Student: The target is a DUF2922 domain-containing protein from Syntrophomonadaceae.

Target sequence: MAIERTIEMGFNTSLNKNHTIRIAGAKAAATAQEISAVMDTLVTKDVFVGNNGTLNSKKSARLVTRQTDDFDIA

Starting nanobody: QVQLQESGGGLVQAGGSLRLSCAASGRTLSDDALGWFRQAPGKEREFVAAINWDGTILYDADSVKGRFAISRDNAKNTVYLQMNSLKPEDTAVYYCAALQSYLGFVVLGVNPYWGQGTQVTVSS

Folding the sequences together gives this model.
């Protein structure tokens, strides 16, 4: 059994596209306030995200938990 | 600007090993986290592992945990990905990236300094 936690931050971009940015090594104690502040900082810094342009506004954030249980098929 | 160059990819049989290297040039990466991503055909680019400037492993994807090991040599501006017990599902283009942090959180895909990628193909 393996459990992986990732925080995904969704943004609207300057090219009218959606762009998702993830936080590495998501900690169980990360708060909505902390994540919102990270997102605000990214928007304020006019971060360029390649073909999607720049981050224009924050849209959504979620904690994604993935549980993997392997079958032994050998 | 920082430039990242991957090497070490190739064709390997299932159960085999490869060591990927990512050499950085253009500026010092002593304050950056470094990471590896991979993209299999028809899939989104997947985060594999990341290591902080002090050698602390920040992320190690469960699908590769225990099989892959990330390390770095700051004197050489190089990060390594040792891949053991390779499976066909590990087949992908592997990309090195310089990662930034904000308010103590390492953020993936923000102003990424991507390498060109190195192909890893695992045959059954």
């Amino acid at each position: 059994m393996a459990i992986e936690r990732t925080i995904e931050m969704g943004f609207n971009t300057s090219l009218n596209k959606n762009h998702t940015i993830r936080i590495a090594g998501a900690k169980a104690a990360a708060t909505a306030q902390e994540i919102s502040a990270v997102m605000d900082t990214l928007v304020t810094k006019d971060v360029f995200v390649g073909n999607n342009g720049t981050l224009n506004s924050k849209k959504s954030a979620r904690l994604v938990t993935r549980q993997t249980d392997d079958f032994d098929i050998a | 600007q920082v430039q990242l160059q991957e090497s070490g990819g190739g064709l390997v049989q299932a159960g085999g090993s490869l060591r990927l290297s990512c050499a950085a040039s253009g500026r010092t990466l002593s304050d950056d986290a470094l990471g590896w991503f991979r993209q299999a055909p028809g899939k989104e680019r997947e985060f594999v592992a990341a290591i902080n400037w002090d050698g602390t492993i920040l992320y190690d994807a469960d699908s590769v945990k225990g099989r892959f090991a990330i390390s770095r040599d700051n004197a050489k501006n190089t990060v390594y990905l040792q891949m053991n017990s390779l499976k066909p599902e590990d087949t992908a283009v592997y990309y090195c990236a310089a990662l930034q942090s904000y308010l103590g959180f390492v953020v993936l895909g923000v102003n990424p300094y991507w390498g060109q990628g190195t192909q890893v193909t695992v045959s059954s």

Tutor: Every structure and outcome here reflects how a computational model sees the interface, and none is a laboratory measurement.

Student: Numbering sequentially along each chain, what does p.Tyr59Trp + p.Val106Thr do to the nanobody?

Tutor: The pair is predicted to be tolerated, but brings no gain and is not kept. In CDR2, Tyr59 grazes target Glu4, Ala24 and Gly25, while tryptophan only brushes Thr6. In CDR3, Thr106 preserves valine's contact and backbone hydrogen bond with target Ala24, a bond that needs no particular side chain.

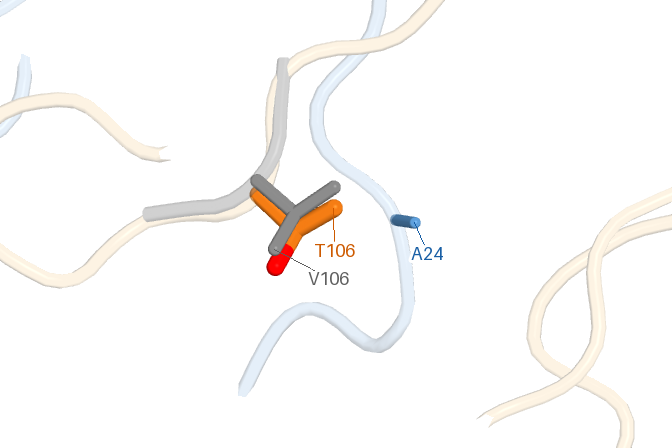
Close-up of p.Val106Thr by target Ala24, with the old side chain gray, the new one orange and target residues blue. The close-ups each come from a single predicted structure, whose polar contacts are dashed; the text counts only contacts that most of the models share.

Student: What about p.Leu108Phe + p.Gly109Tyr + p.Asn111Leu?

Tutor: The predicted effect is neutral, so the starting design stays, although the pose changes. Leu108 lies against target Arg22 and Ala24, sharing a backbone hydrogen bond with Arg22; Phe108 meets Leu42 and Phe48 instead. Tyr109 gains contact with target Lys45, and position 111 loses its faint touch on Val47 and Phe48.

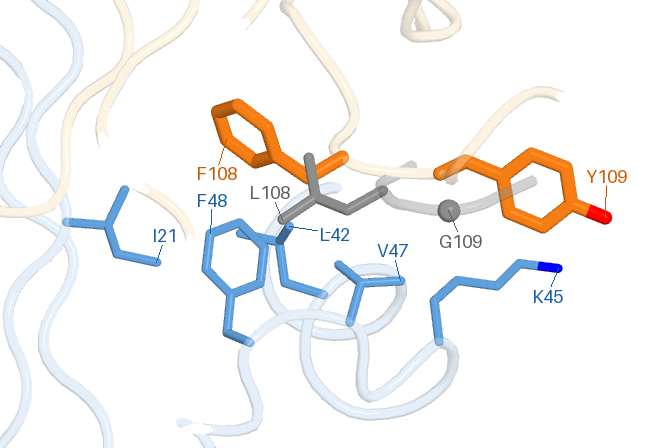
p.Leu108Phe and p.Gly109Tyr near target Ile21, Leu42, Lys45, Val47 and Phe48, with the old binder overlaid on the new pose.

Student: And p.Phe105Ile + p.Asn111Lys?

Tutor: That is predicted to be damaging. Phe105 nestles among target Ile23, Ala30, Glu34, Ile35 and Val38, a mostly hydrophobic pocket between strand and helix, whereas Asn111 is peripheral. The variant cannot be placed reliably, and this pair alone does not show which mutation is responsible.

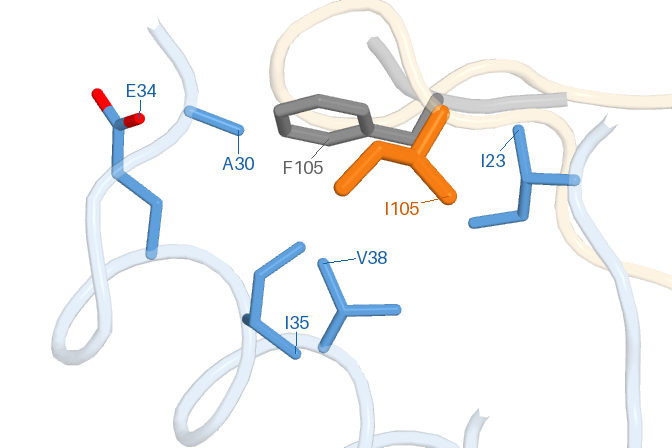
p.Phe105Ile beside target Ile23, Ala30, Glu34, Ile35 and Val38.

Student: How does p.Phe105Leu fare alone?

Tutor: Its predicted effect is negative, with no dependable binding arrangement. Leucine is hydrophobic too, but probably cannot fill the space between target Ile23 and the helix as a broad, flat ring does.

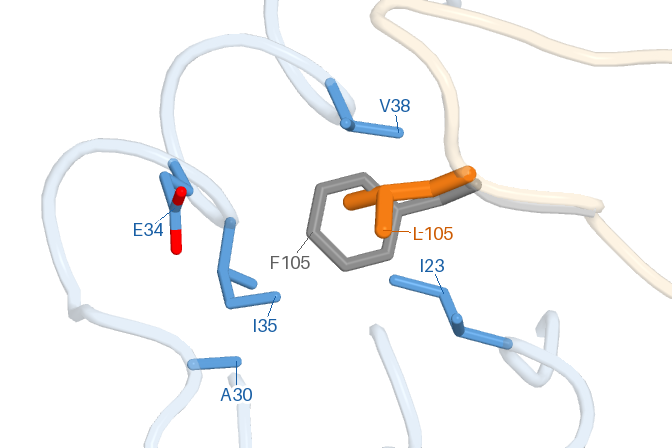
p.Phe105Leu with target Ile23, Ala30, Glu34, Ile35 and Val38.

Student: What happens with p.Val107Phe?

Tutor: This mutation is predicted to be damaging. Val107 rests against target Met9 and Ile21, both on strands. With phenylalanine the docking becomes uncertain, which suggests too little room for a ring.

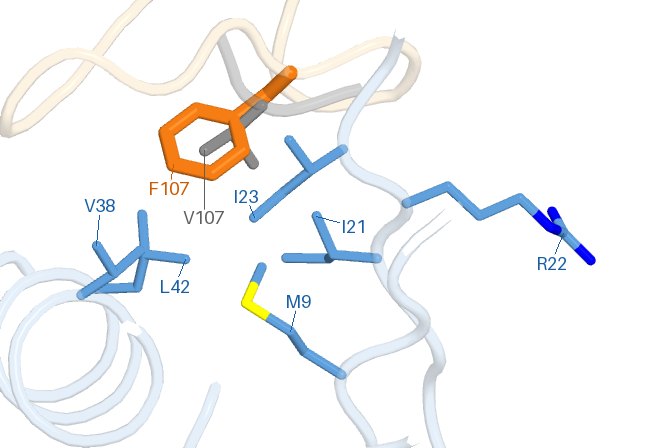
p.Val107Phe among target Met9, Ile21, Arg22, Ile23, Val38 and Leu42.

Student: And p.Tyr102Met + p.Phe105Thr?

Tutor: The predicted effect is negative, and no trustworthy pose emerges. Tyr102 normally lies along the target helix at Thr41, Leu42 and Lys45. The variant removes both that ring and the one in the pocket, so either loss could matter.

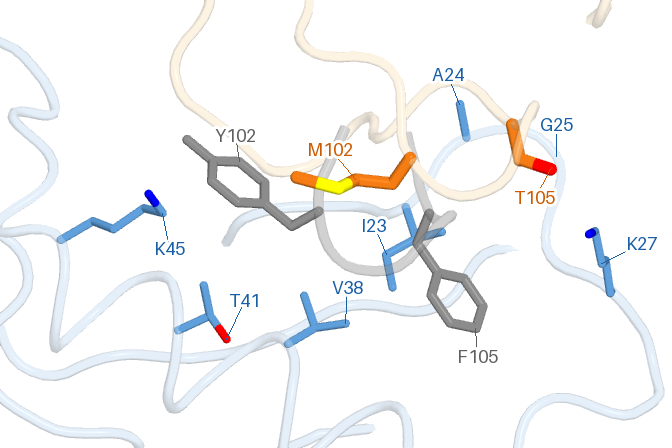
p.Phe105Thr and p.Tyr102Met overlaid on the earlier pose, near target Ile23, Ala24, Val38, Thr41 and Lys45.

Student: What does p.Leu103Phe do?

Tutor: It is predicted to be tolerated, though it does not displace the starting design. Phenylalanine covers target Ala37 and Val38 just as leucine does, so this helix surface seems to accept either hydrophobic shape. Elsewhere, binder Val106 loses its close fit against Ala24.

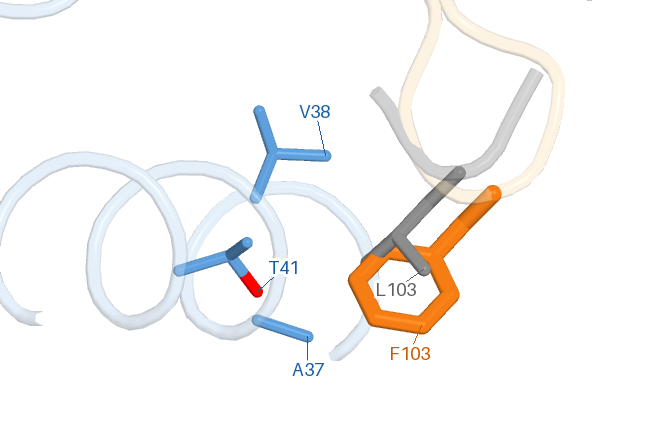
p.Leu103Phe next to target Ala37, Val38 and Thr41.

Student: How about p.Tyr59Ser + p.Tyr102Trp + p.Val107Tyr?

Tutor: Together they are predicted to be damaging, leaving the pose unresolved. Serine shortens a marginal contact residue, tryptophan adds bulk where Tyr102 meets the helix, and tyrosine puts a ring where Val107 meets target Met9 and Ile21. That ring recalls Phe107, but is not isolated here.

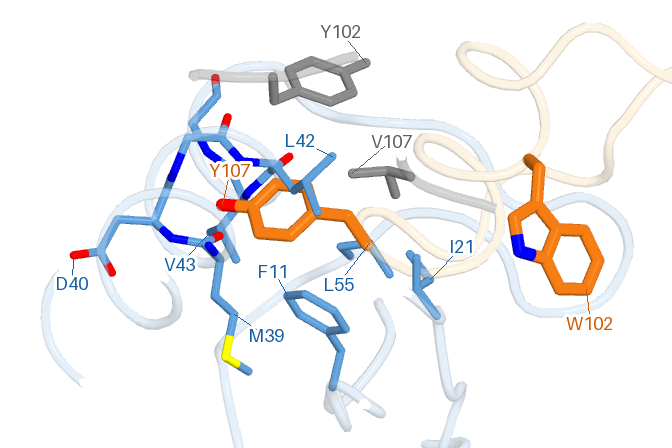
p.Val107Tyr and p.Tyr102Trp overlaid on the earlier pose, near target Phe11, Ile21, Met39, Thr41 and Leu42.

Student: And p.Tyr59Thr + p.Phe105Lys + p.Leu108Pro?

Tutor: Their predicted effect is negative. No reliable complex is modelled, so explanations rest on the old contacts. Lysine would bring charge into the largely nonpolar pocket, and proline lacks the amide hydrogen that the backbone pairing with target Arg22 may need. The part played by Thr59 is unclear.

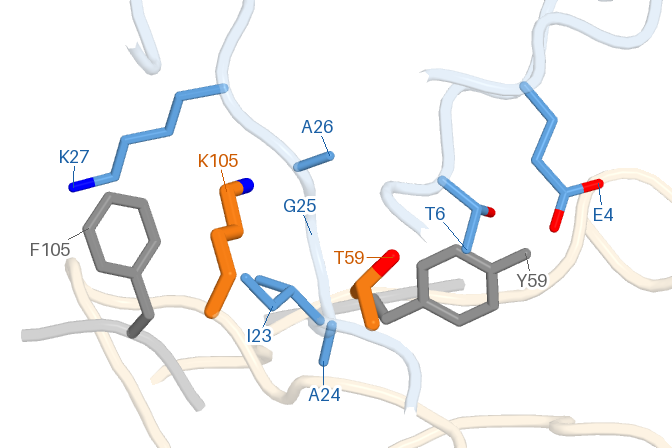
p.Phe105Lys and p.Tyr59Thr overlaid on the earlier pose, near target Glu4, Thr6, Ile23, Ala24 and Gly25.

Student: What about p.Phe105Ile by itself?

Tutor: It is predicted to be damaging even with Asn111 intact, and the binder's placement is again uncertain. Like leucine, isoleucine apparently cannot replace the ring's reach from target Ile23 across to Glu34 and Val38.

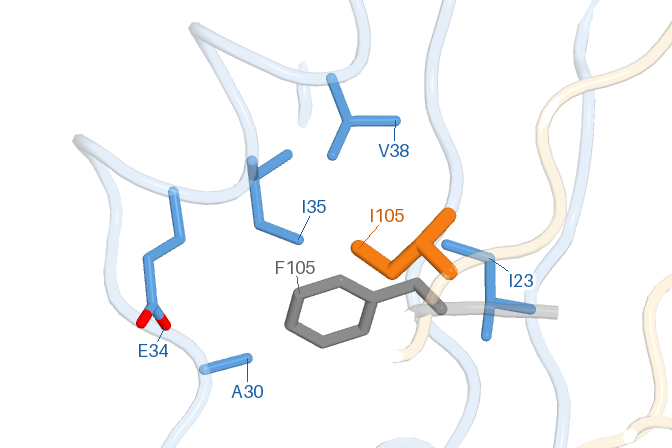
p.Phe105Ile facing target Ile23, Ala30, Glu34, Ile35 and Val38.

Student: And p.Tyr59Leu + p.Val107Thr + p.Leu108Asp?

Tutor: The predicted effect is negative, without a credible pose. Besides altering the peripheral Tyr59, this makes two hydrophobic contact residues polar. Aspartate might seem suited to target Arg22, but losing nonpolar contact with Met9, Ile21 and Ala24 may cost more.

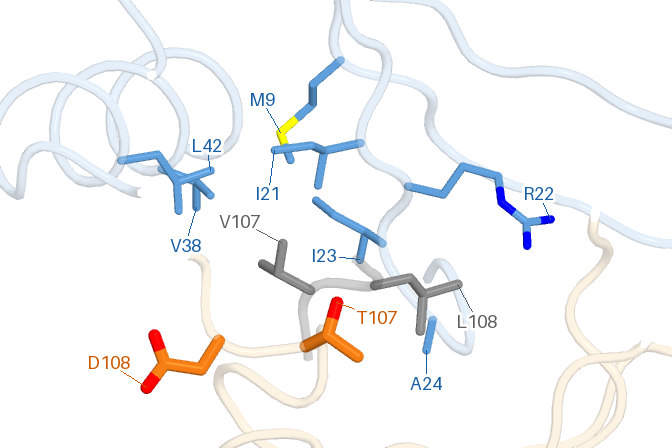
p.Val107Thr and p.Leu108Asp overlaid on the earlier pose, near target Met9, Ile21, Arg22 and Ala24.

Student: What does p.Val106Leu give?

Tutor: The predicted effect is positive, making this the best design so far. Leu106 keeps the backbone hydrogen bond to target Ala24, though not valine's snug contact. In the framework, Glu44 gains a salt bridge with target Arg66 and Phe47 reaches Gly25, while binder Val107 and Leu108 loosen against Met9 and Arg22, respectively. The benefit may come from a small shift of the whole binder.

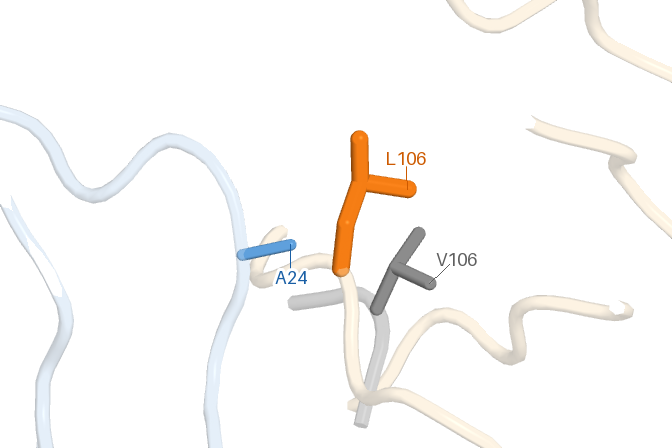
p.Val106Leu beside target Ala24.

Student: From there, what about p.Phe105Tyr + p.Leu106Val + p.Val107Leu?

Tutor: This combination is predicted to be damaging, and its docking is unreliable. It adds a hydroxyl to the pocket ring, restores valine beside target Ala24, and enlarges residue 107, which only skims Ile21, Arg22, Ile23 and Val38. These contacts do not single out a cause.

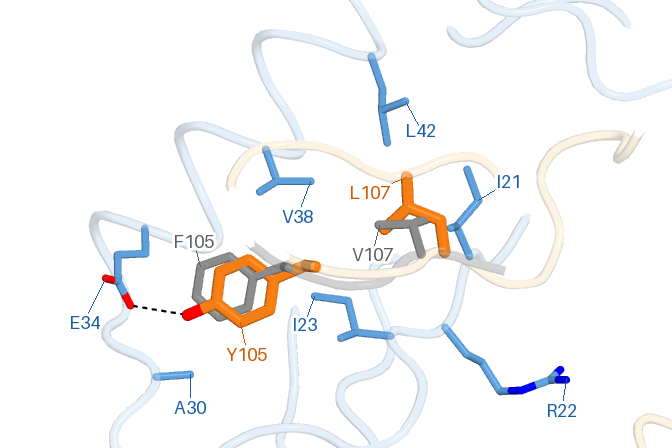
p.Phe105Tyr and p.Val107Leu near target Ile21, Ile23, Ala30, Glu34, Val38 and Leu42.

Student: And p.Leu103Gly + p.Val107Gly?

Tutor: The predicted effect is strongly negative, with no settled pose. The glycines remove Leu103's cover over target Ala37 and Val38 and Val107's light contacts near Ile21. They probably also make CDR3 floppier and costlier to hold in shape.

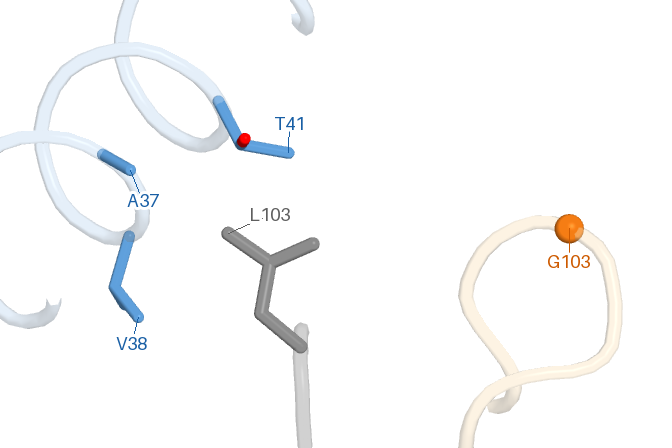
p.Leu103Gly overlaid on the earlier pose, by target Ala37, Val38 and Thr41.

Student: How does p.Phe105Leu + p.Leu106Ile + p.Val107Glu turn out?

Tutor: It is predicted to be severely damaging, and no convincing complex forms. Leu105 is already unfavorable alone, and Glu107 would put a charge near hydrophobic target Ile21, Ile23 and Val38. The contribution of Ile106, at the Ala24 backbone pairing, cannot be separated out.

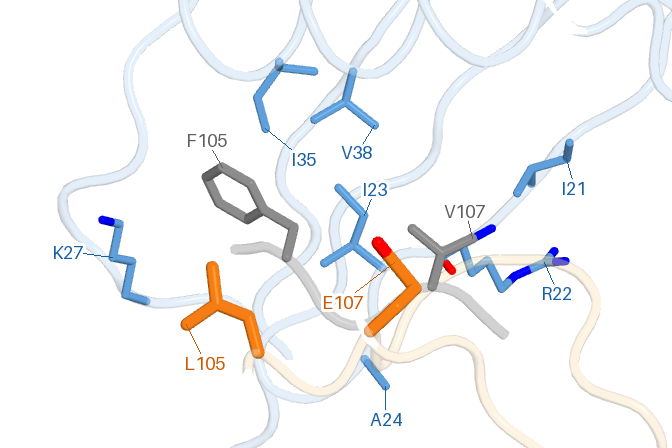
p.Phe105Leu and p.Val107Glu overlaid on the earlier pose, near target Ile21, Ile23, Ile35 and Val38.

Student: What about p.Ser101Thr + p.Leu103Phe?

Tutor: This pair is predicted to be advantageous and is carried forward. Residue 101 has no stable target contact before or after, and Phe103 still covers target Ala37 and Val38. Binder Tyr102 gains contact with Val38, while the framework contacts with Arg66 and Gly25 disappear. Phe103 alone was neutral in the starting design, so the gain could depend on Thr101, the Leu106 background, or their combination with the ring.

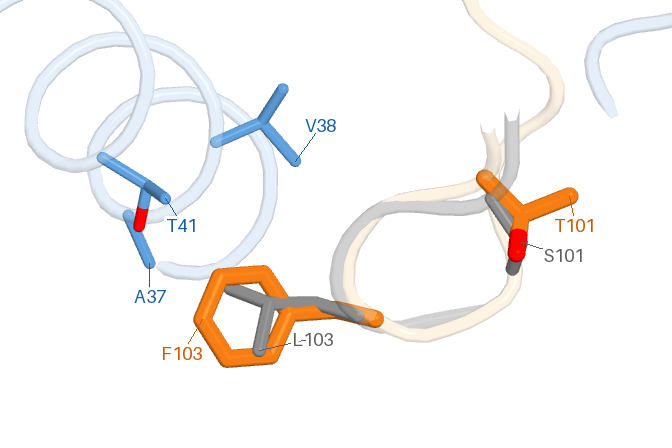
p.Leu103Phe and p.Ser101Thr with target Ala37, Val38 and Thr41.

Student: And p.Pro112Glu?

Tutor: Its predicted effect is positive, so it joins the best design so far. Neither residue at this CDR3 position touches the target consistently, and the contacts do not explain the gain. Replacing proline might let the loop settle differently.

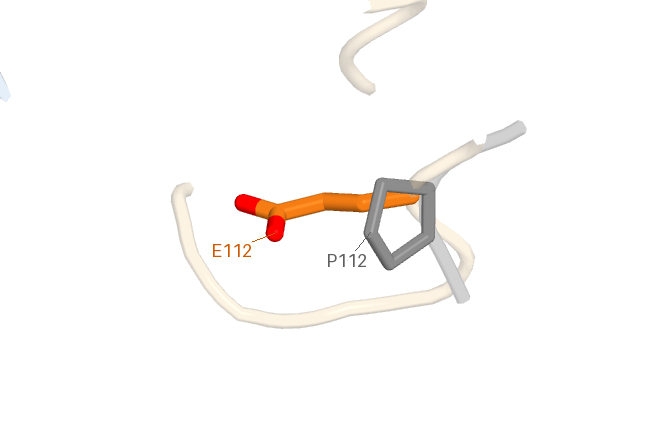
p.Pro112Glu, with no target residue close enough to be drawn.

Student: What does p.Val107Leu do on its own?

Tutor: It is predicted to be damaging, so valine stays. Leucine turns light touches into firm contact with target Ile21, Ile23 and Leu42, and binder Gly109 gains a backbone hydrogen bond to His19. However, binder Tyr102 loses its contact with Val38, Phe105 with Ile35, and Val110 with Leu42. The larger side chain seems to improve its own fit at its neighbors' expense.

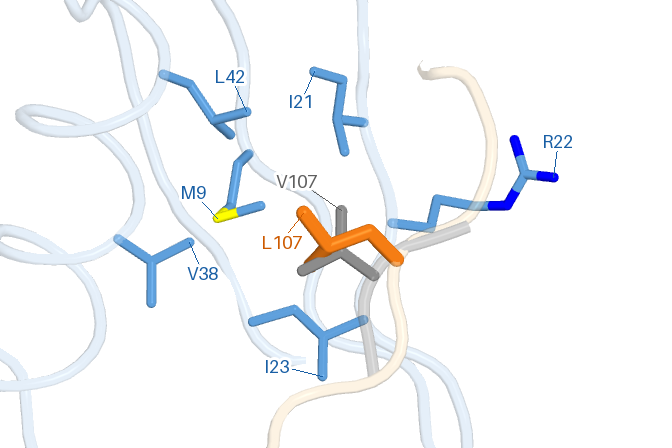
p.Val107Leu among target Met9, Ile21, Arg22, Ile23, Val38 and Leu42.

Student: And p.Phe105Tyr + p.Leu106Val + p.Val110Ile?

Tutor: The predicted effect is positive, and all three are kept. Tyr105 stays against target Ile23, Ala30, Glu34 and Ile35, giving up Val38 but adding a hydrogen bond to Glu34. Val106 retains the backbone bond to Ala24, and Ile110 holds Ile21 and Val47 while releasing Leu42. The framework contacts with Arg66 and Gly25 return. No mutation is isolated, but the earlier setback with Tyr105 and Val106 may well reflect the accompanying Leu107.

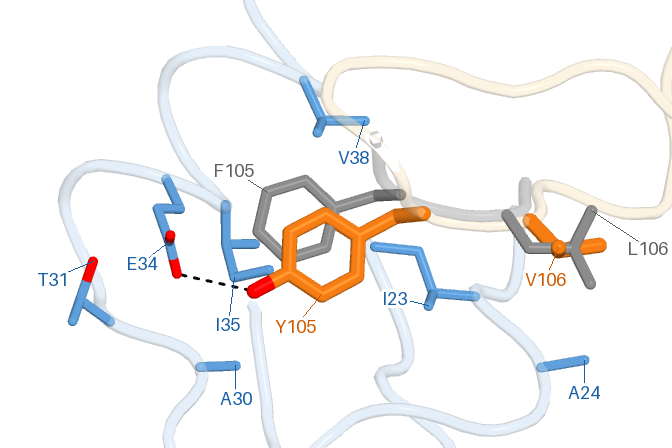
p.Phe105Tyr and p.Leu106Val near target Ile23, Ala24, Ala30, Glu34, Ile35 and Val38.

Student: Which design is best overall?

Tutor: That last variant, which is predicted to be far better than the start and has a confidently modelled interface. Its net changes are p.Ser101Thr + p.Leu103Phe + p.Phe105Tyr + p.Val110Ile + p.Pro112Glu.

Final sequence: QVQLQESGGGLVQAGGSLRLSCAASGRTLSDDALGWFRQAPGKEREFVAAINWDGTILYDADSVKGRFAISRDNAKNTVYLQMNSLKPEDTAVYYCAALQTYFGYVVLGINEYWGQGTQVTVSS

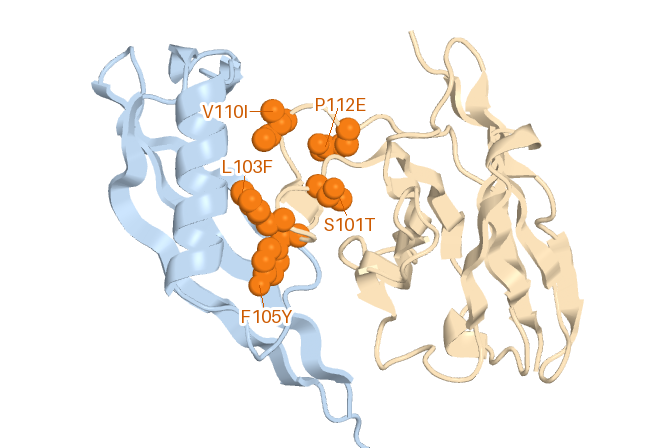
The whole final complex, with the target pale blue, the binder pale orange and side chains that differ from the start as orange spheres.

Student: So what does this target want from a binder?

Tutor: The predictions favor a largely hydrophobic CDR3 spanning the target's helix and strand edge. Position 105 wants an aromatic ring in the pocket by target Ile23, Ala30 and Ile35, with tyrosine also able to hydrogen-bond to Glu34. Tyr102 and leucine or phenylalanine at 103 cover the helix from Ala37 to Lys45.

Along the strand, binder residues 106 and 108 pair through their backbones with target Ala24 and Arg22, and 106 allows some side-chain variety. Position 107 favors compact valine, while valine or isoleucine at 110 suits target Ile21 and Val47. Framework Phe47 adds contact at target Ala24 and Gly25, and Glu44 a salt bridge to Arg66.

The predictions argue against aliphatic replacements at 105 and larger residues at 107. Charges at 105, 107 or 108, proline at 108, and glycines at 103 and 107 also look unfavorable, although they appear only in combinations.